# Fitting an antibody to a mycobacterial tryptophanase

How does an antibody grip a surface that mixes broad aromatic rings, small hydrophobic side chains and acidic groups? It must cover the greasy parts closely while leaving the charges access to water or a polar partner. That is the problem at this largely helical site on a Mycobacterium tryptophanase, whose sequence here may represent a single domain.

Target: MRTMDCMDEWAESDLAWELADISCQLISDSDRAQFYVALGAGYNYNAIDTLLKALHSSDLAVTSALAARLADWLSVYAHHNDAPELRAMIEALRPVS

Starting antibody Fv: VH: QVQLVQSGAEVKKPGSSVKVSCKASGGTLKYQLVSWVRQAPGQGLEWMGWIIPRPGLTNYAQKFQGRVIITADESSNTAYMELNSLKSEDTAVYYCAKPGNLHPYYEDSRFFIPLGIWGQGTMVTVSS VL: DIVLTQTPLSLPVSLGDQASISCRSSQSLEDNDFVSGVHWYLQKPGQSPKLLIYKVSERESGVPDRFSGSGSGTDFTLKISRVEAEDLGVYFCSQDSPVLPITFGAGTKLELK

Backbone model:
């Protein structure tokens, strides 16, 4: 049984904050306040997008479980113009080995 | 639906401090920006500052810098605003407020934090 | 700090009238990456402010379509196409930014003639 096509607000918020916990050092000091304000205002999509782009430009590895959660998250936004780019970034994430 | 419930009215003497509480129900505050706004009798709205509880990040209006302390307690799901060295002109209704349930996406690298959810307000009267 | 100037400060109306409230900012909001534009609040007597319009023209959920917002640059307007009794109160414009102070206009009291 499927509950809904959308990710609930709690799951998306938890994903965004978990990703921030492992990758916030990749956000420049000058951008970090604005990034946290976006998170605190509930702009989880934009926060995850920002963190994925930072991760894509780095060597930081993520767990396969987190990568799978990111893929599931993106499926909710499959209609979004940026979805193909973000999918490629998620697929390119370095696994923890 | 998140609701914000504030502590009751207070009467204070000049030079003292007041600490107003703002408890959330229907959701957690630990991830959420909380602003404090006051309104003197017959006057407009004046922003005092905000906190984002999890990182503990605060931003205070310059007028209140040095007198205001905004904190949050995750275990009680409550934000606090403390105003020190009270003067008669600090007599006002004090509100906590937060962004509402906004769309999770914005475009063009611009974004906004309109205050969609407000507490009921706390009257603080400063008189000798 | 961005100063918001509202006019008029008092707007007497009859029910059914169209009402128009102006908010002018001390600097342009179009080219500031950290300022998202003007928001509008209604405060009824004895109540907390209630968000009506955000990001210049977007209605908050549950706000009737007789409310509309418009503007750009430094000049912003809230219009009410047909004033009802429940619309009476004080209207505030505001602007926000993650790096600049949040500021409010002084308010416009919409009241019966």
């Amino acid at each position: 049984m499927r509950t809904m096509d959308c990710m609930d607000e709690w799951a998306e918020s938890d994903l965004a904050w978990e990703l921030a916990d492992i990758s916030c050092q990749l956000i420049s000091d000058s951008d970090r306040a604005q990034f946290y304000v976006a998170l605190g205002a509930g702009y989880n999509y934009n926060a995850i997008d920002t963190l994925l782009k930072a991760l894509h430009s780095s060597d930081l590895a993520v767990t396969s479980a987190l990568a799978a959660r990111l893929a599931d998250w993106l499926s909710v936004y499959a209609h979004h113009n940026d979805a193909p780019e973000l999918r490629a970034m998620i697929e390119a994430l370095r696994p923890v080995s | 639906q998140v609701q914000l419930v504030q502590s009751g009215a207070e009467v204070k003497k000049p030079g003292s401090s007041v600490k107003v509480s703002c408890k959330a129900s229907g959701g957690t505050l630990k991830y959420q920006l909380v602003s404090w706004v006051r309104q003197a009798p017959g006057q407009g709205l004046e922003w005092m500052g905000w906190i984002i509880p999890r990182p503990g990040l605060t931003n205070y209006a310059q007028k209140f810098q040095g007198r205001v302390i905004i904190t949050a307690d995750e275990s009680s799901n409550t934000a606090y605003m403390e105003l020190n060295s009270l003067k008669s002109e600090d007599t006002a209704v004090y509100y906590c407020a937060k962004p509402g349930n906004l769309h999770p996406y914005y475009e063009d690298s611009r974004f906004f934090i309109p205050l969609g959810i407000w507490g009921q307000g706390t009257m603080v009267t400063v008189s000798s | 700090d961005i100063v918001l100037t509202q006019t008029p400060l008092s707007l007497p109306v009859s029910l059914g009238d169209q009402a128009s409230i102006s908010c002018r900012s001390s600097q342009s909001l179009e080219d500031n990456d950290f300022v998202s534009g003007v928001h509008w609040y209604l405060q009824k007597p004895g109540q907390s402010p209630k968000l009506l319009i955000y990001k210049v023209s977007e209605r908050e959920s549950g706000v009737p379509d007789r409310f509309s917002g418009s503007g750009s640059g430094t000049d912003f307007t809230l219009k009410i196409s047909r004033v009802e009794a429940e619309d009476l109160g004080v209207y505030f414009c505001s602007q926000d930014s993650p790096v600049l102070p949040i500021t409010f206009g002084a308010g416009t009291k919409l009241e019966l003639k």

All structures and outcomes here are model predictions, untested by experiment. Numbering runs sequentially along each chain. Antibody residues carry a VH or VL label, and all others belong to the target. Each round modifies the current lead, the best design so far.

## Round 1: VH Y105I

Q: VH Y105, in CDR-H3, rests against target Y45 and H80. What happens when isoleucine replaces it?

A: The design is predicted to bind better and becomes the current lead. VH I105 touches Y45 and Y77, while VH P104 gives up Y77 and its backbone hydrogen bond to Y45. A compact, branched side chain may fit these rings more comfortably.

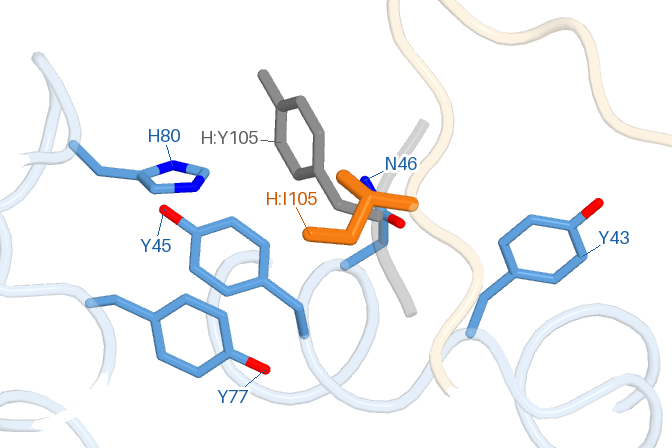
VH Y105I near target Y45, Y77 and H80, with the old side chain gray, the new one orange and target residues blue. Only one of the repeated predictions is pictured each time, with dashes for its possible hydrogen bonds; the description keeps to bonds found in a majority of the models.

## Round 2: VH Y31K

Q: In CDR-H1, VH Y31 touches target S13, D14 and W17 and hydrogen-bonds to D14. How does lysine compare?

A: The modelled interaction gets weaker, so the lead stays. Lysine forms a salt bridge with D14 and still touches W17, but VH I52 loses W17. An exposed charge pair probably cannot repay the loss of a broad ring.

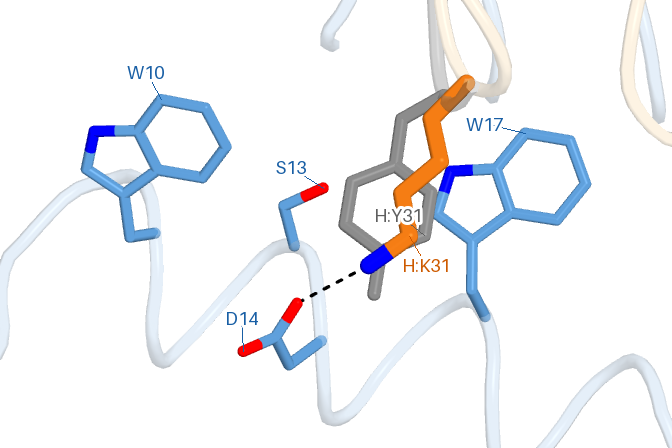
VH Y31K beside target S13, D14 and W17.

## Round 3: VH Y31L and VH I52L

Q: VH Y31 lies against target S13, D14 and W17, and VH I52 in CDR-H2 meets W17, Y36 and V37. What does leucine at both positions do?

A: The pair is expected to hurt and is dropped. VH L31 touches W17 and hydrogen-bonds to it through backbone, but leaves D14; VH L52 lets go of V37. Either loss could be responsible.

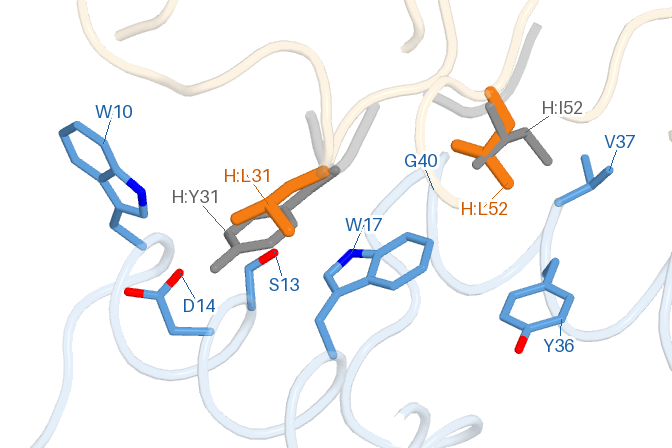
VH Y31L and VH I52L with target D14, W17, Y36 and V37.

## Round 4: VH P55F and VH Y106F

Q: VH P55 in CDR-H2 contacts target W17 and Y36. VH Y106 in CDR-H3 contacts Y43 and N46, with a backbone hydrogen bond to N46. How do two phenylalanines fare?

A: Predicted binding is far worse, and neither is kept. VH F55 retains only Y36, VH F106 merely grazes N46, and VH Y31 parts from D14. Replacing a rigid proline or removing a hydroxyl might each unsettle a loop.

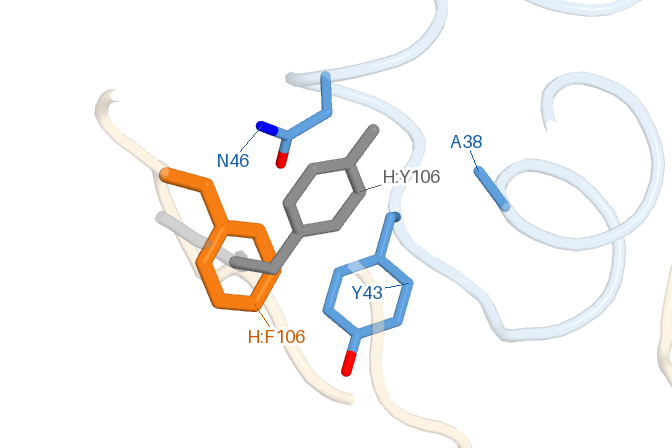
VH Y106F near target A38, Y43 and N46.

## Round 5: VH I105L

Q: VH I105 sits against target Y45 and Y77. Does its isomer, leucine, behave differently?

A: Yes, the modelled interaction gets much weaker, and isoleucine stays. Leucine touches only Y77, while VH Y106 trades Y43 and its N46 hydrogen bond for Y45 and H80. Branching close to the backbone, which both leucine and tyrosine lack, may help shape this loop.

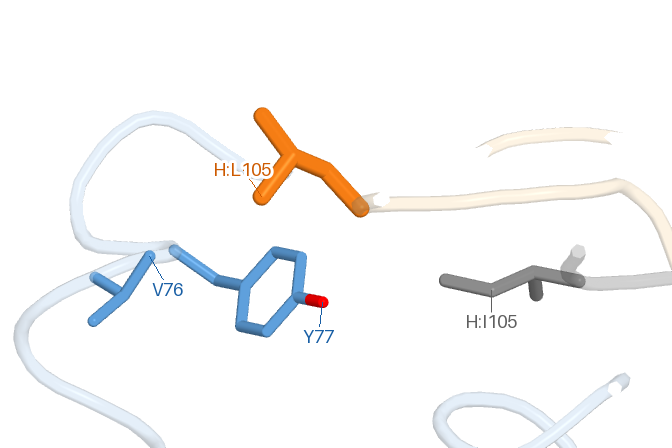
VH I105L near target V76 and Y77, with the old binder laid onto the new pose.

## Round 6: VH P104R

Q: VH P104 in CDR-H3 now lies on target G42 and Y43. What follows from substituting arginine?

A: This design is predicted to bind worse and is set aside. Arginine only brushes E9 and G42, forming no salt bridge. Proline's compact, rigid ring likely suits this target loop better than a long, flexible chain.

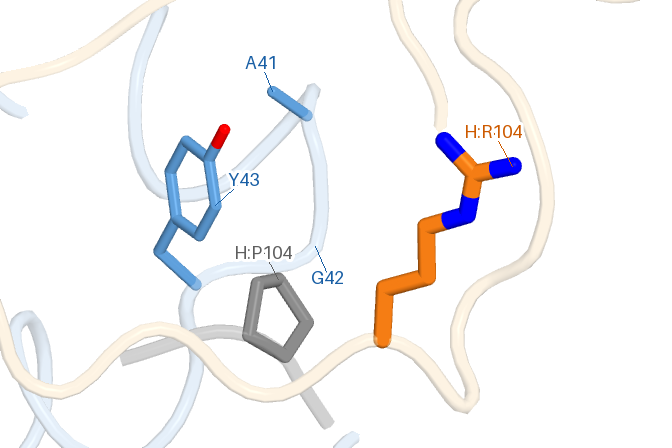
VH P104R beside target A41, G42 and Y43.

## Round 7: VH I113K

Q: VH I113 in CDR-H3 touches target A41. What is the effect of lysine here?

A: It is expected to hurt badly, leaving the lead unchanged. Lysine contacts V37 instead; VH I105 loses Y45, and VH Y106 loses its N46 hydrogen bond. Placing a charge against nonpolar residues probably costs hydration and disturbs the loop.

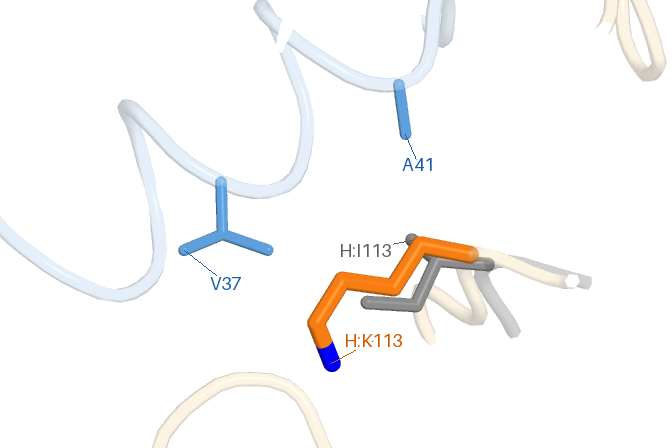
VH I113K next to target V37 and A41.

## Round 8: VH Y106P and VL P98L

Q: VH Y106 meets target Y43 and N46, including a backbone hydrogen bond. VL P98 in CDR-L3 meets Q34 and V37. What if one position gains a proline and the other loses one?

A: The modelled interaction gets stronger, and both mutations enter the current lead. The pose shifts: VH P106 nestles against Y45, Y77 and H80, while VL L98 has no lasting target contact. VH Y31 leaves S13 and D14 and gains A20, and VH K30 picks up W17 and a salt bridge to D21. The gain may come from this overall reseating, and neither mutation can be credited alone.

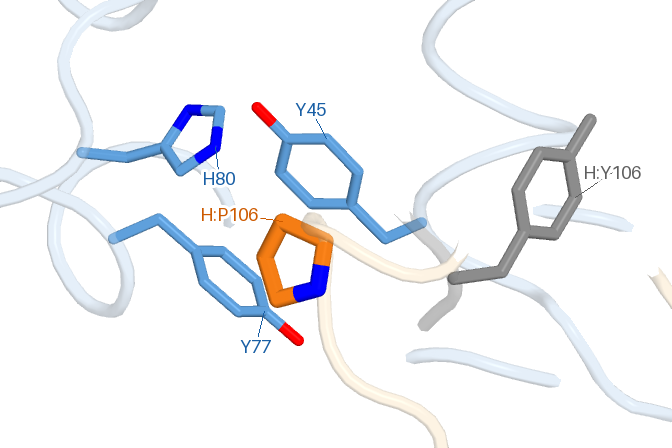
VH Y106P with target Y45, Y77 and H80, with the old binder laid onto the new pose.

## Round 9: VH E107D

Q: VH E107 in CDR-H3 hydrogen-bonds to target H80. How does a shorter acid perform?

A: Binding is predicted to be worse, so glutamate remains. Aspartate scarcely reaches H80, and VH D108 loses Y43. Although VL L98 gains Q34 and V37, the missing methylene seems to matter more.

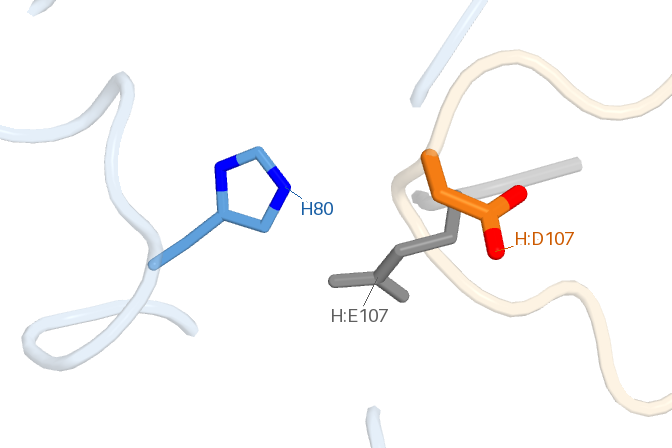
VH E107D beside target H80.

## Round 10: VH Q32S and VH F112V

Q: VH Q32 in CDR-H1 leans on target W17, and VH F112 in CDR-H3 makes a backbone hydrogen bond to Y43. What comes of shrinking both?

A: The modelled interaction weakens, and the pair is discarded. Valine preserves the backbone bond, but serine leaves W17 and only skims G40. VH K30 loses W17 and D21, suggesting that CDR-H1 has slipped.

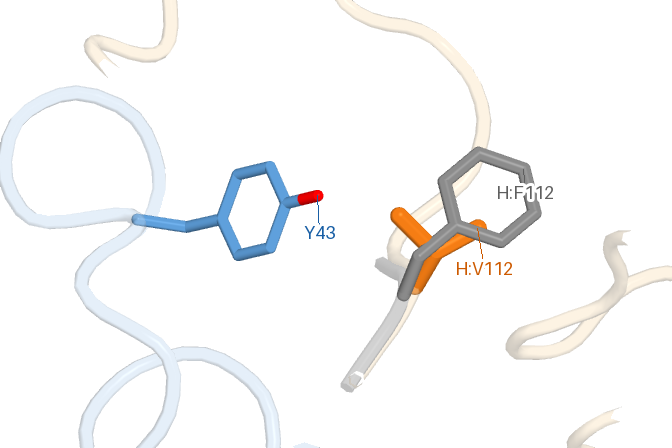
VH F112V beside target Y43.

## Round 11: VH I52L and VH H103R

Q: VH I52 now touches target Y36, and VH H103 in CDR-H3 hydrogen-bonds to E9. How do leucine and arginine fare?

A: The design is predicted to bind far worse, and the lead stands. Leucine adds W17, but arginine finds no stable target partner, and VH K30 loses W17 and D21. Opposite charge alone apparently does not secure E9, though either mutation could cause the decline.

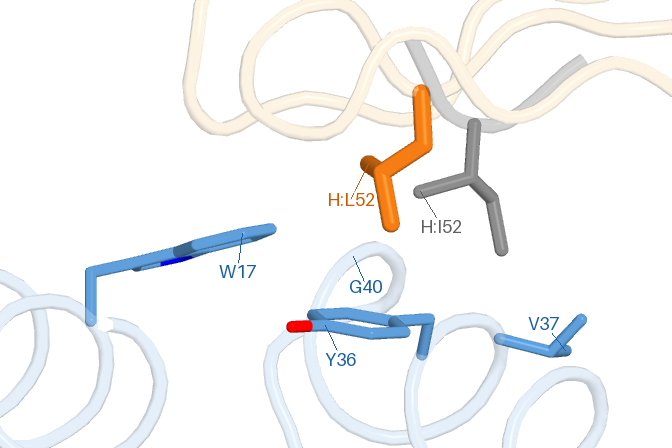
VH I52L among target W17, Y36, V37 and G40.

## Round 12: VH Y31K and VH P104R

Q: VH Y31 now contacts target W17, A20, D21, Y36 and L39, hydrogen-bonding to D21, while VH P104 rests on Y43. What do two positive side chains do in this pose?

A: Together they are expected to hurt greatly and are rejected. Lysine pairs with D14 and keeps only W17 of the former partners. Arginine touches G42 and Y43 and hydrogen-bonds to the A41 backbone. These gains probably cannot offset the lost tyrosine packing and the vanished salt bridge between VH K30 and D21.

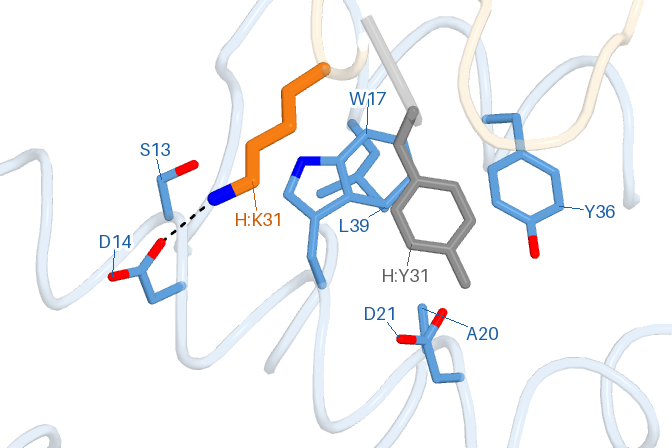
VH Y31K with target D14, W17, A20, D21, Y36 and L39.

## Round 13: VH I52L and VH F111P

Q: VH I52 contacts target Y36, and VH F111 in CDR-H3 spans Q34, A38, Y43 and N46. What happens with leucine and proline, respectively?

A: The modelled interaction becomes much weaker, so neither is adopted. Leucine again adds W17, but proline covers only A38 and Y43, and VH K30 loses W17 and D21. Proline may be too small for this patch, although its effect is not isolated.

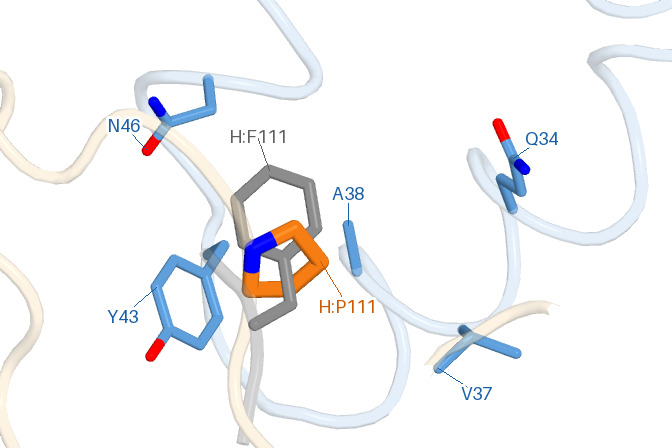
VH F111P near target Q34, A38, Y43 and N46.

## Round 14: VH Y31K and VH Q32S

Q: VH Y31 contacts target W17, A20, D21, Y36 and L39, and VH Q32 also touches W17. What if these neighbours change together?

A: Predicted binding gets worse, and the lead is retained. Lysine touches W17 and pairs with D14, while serine makes only glancing contact with W17 and G40. VH K30 again loses W17 and D21, consistent with a loosened CDR-H1.

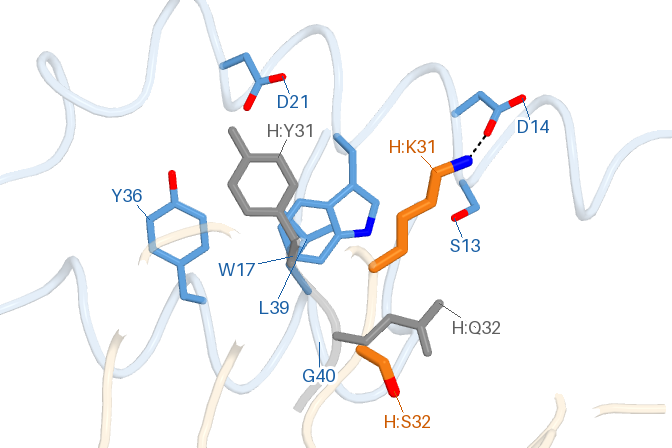
VH Y31K and VH Q32S near target D14, W17, D21 and G40.

## Round 15: VH Q32S

Q: VH Q32 lies against target W17. What does serine do by itself?

A: It is expected to hurt, so glutamine stays. Serine just grazes G40, VH K30 loses W17 and D21, and VH Y31 loses A20. Glutamine's longer side chain may brace the whole loop against the tryptophan.

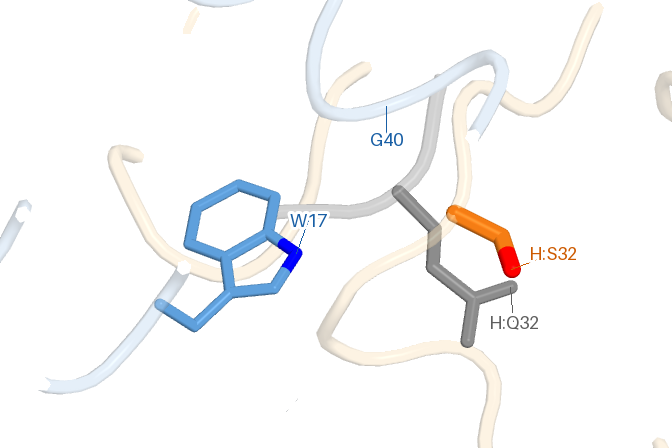
VH Q32S with target W17 and G40.

## Round 16: VH Y31K

Q: VH Y31 hydrogen-bonds to target D21 amid W17, A20, Y36 and L39. How does lysine alone compare in this pose?

A: The design is predicted to bind worse and is not kept. Lysine touches W17 and bridges to D14, while VH K30 and VH Q32 lose their hold. Tyrosine probably suits the site because it offers both a ring for packing and a hydroxyl for bonding.

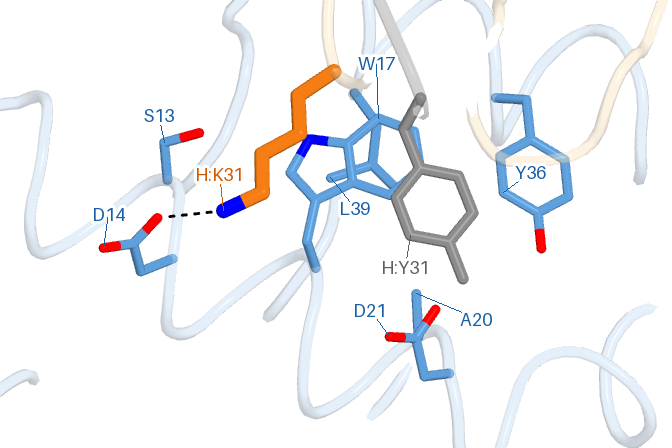
VH Y31K among target D14, W17, A20, D21, Y36 and L39.

## Round 17: VH R54K

Q: VH R54 in CDR-H2 forms a salt bridge with target D21. What changes with lysine?

A: The modelled interaction is about the same, and the lead keeps arginine. Lysine preserves the salt bridge, and VH I52 gains V37. Either positive group seems adequate.

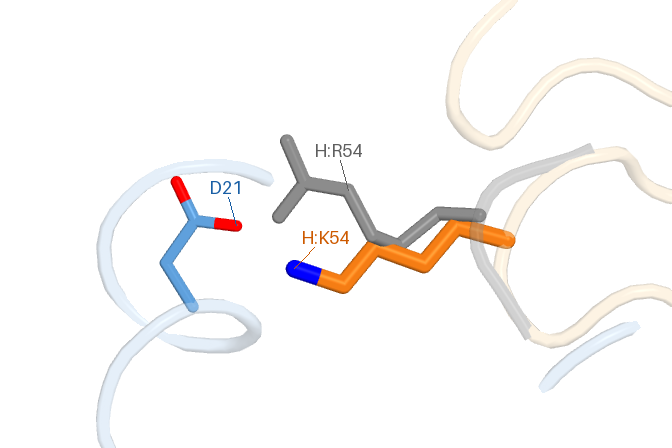
VH R54K beside target D21.

## The final design and what the target wants

The best design comes from round 8 and carries VH Y105I, VH Y106P and VL P98L. It is predicted to bind far better than the starting antibody, with a confidently modelled interface.

Final design: VH: QVQLVQSGAEVKKPGSSVKVSCKASGGTLKYQLVSWVRQAPGQGLEWMGWIIPRPGLTNYAQKFQGRVIITADESSNTAYMELNSLKSEDTAVYYCAKPGNLHPIPEDSRFFIPLGIWGQGTMVTVSS VL: DIVLTQTPLSLPVSLGDQASISCRSSQSLEDNDFVSGVHWYLQKPGQSPKLLIYKVSERESGVPDRFSGSGSGTDFTLKISRVEAEDLGVYFCSQDSLVLPITFGAGTKLELK

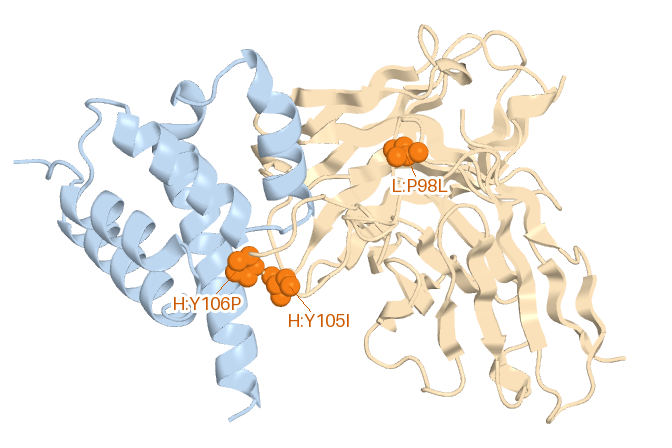
The final complex, with the target pale blue, the binder pale orange and side chains that differ from the start as orange spheres.

The predictions favor an interface carried by VH. Around target W17 and D21, they favor tyrosine at VH 31, supported by VH Q32 and VH K30, with arginine or lysine at VH 54. Nonpolar VH W50, VH I52, VH P55 and VH L57 cover the A33, Y36 and V37 patch, while VH L33 and VH F112 supply backbone hydrogen bonds to G40 and Y43.

In CDR-H3, the favored arrangement places prolines at VH 104 and VH 106 against the target's aromatic rings and keeps the broad VH F111 beside Y43. Isoleucine is preferred at VH 105, though it has no direct contact in the final pose. At the polar edges, VH N101 and VH H103 meet E9, and VH E107 reaches H80.

The predictions argue against positive charges at VH 31, VH 104 and VH 113, against shortening VH Q32 or VH E107, and against treating leucine as interchangeable with isoleucine. They favor preserving close packing and loop shape over gaining an isolated salt bridge.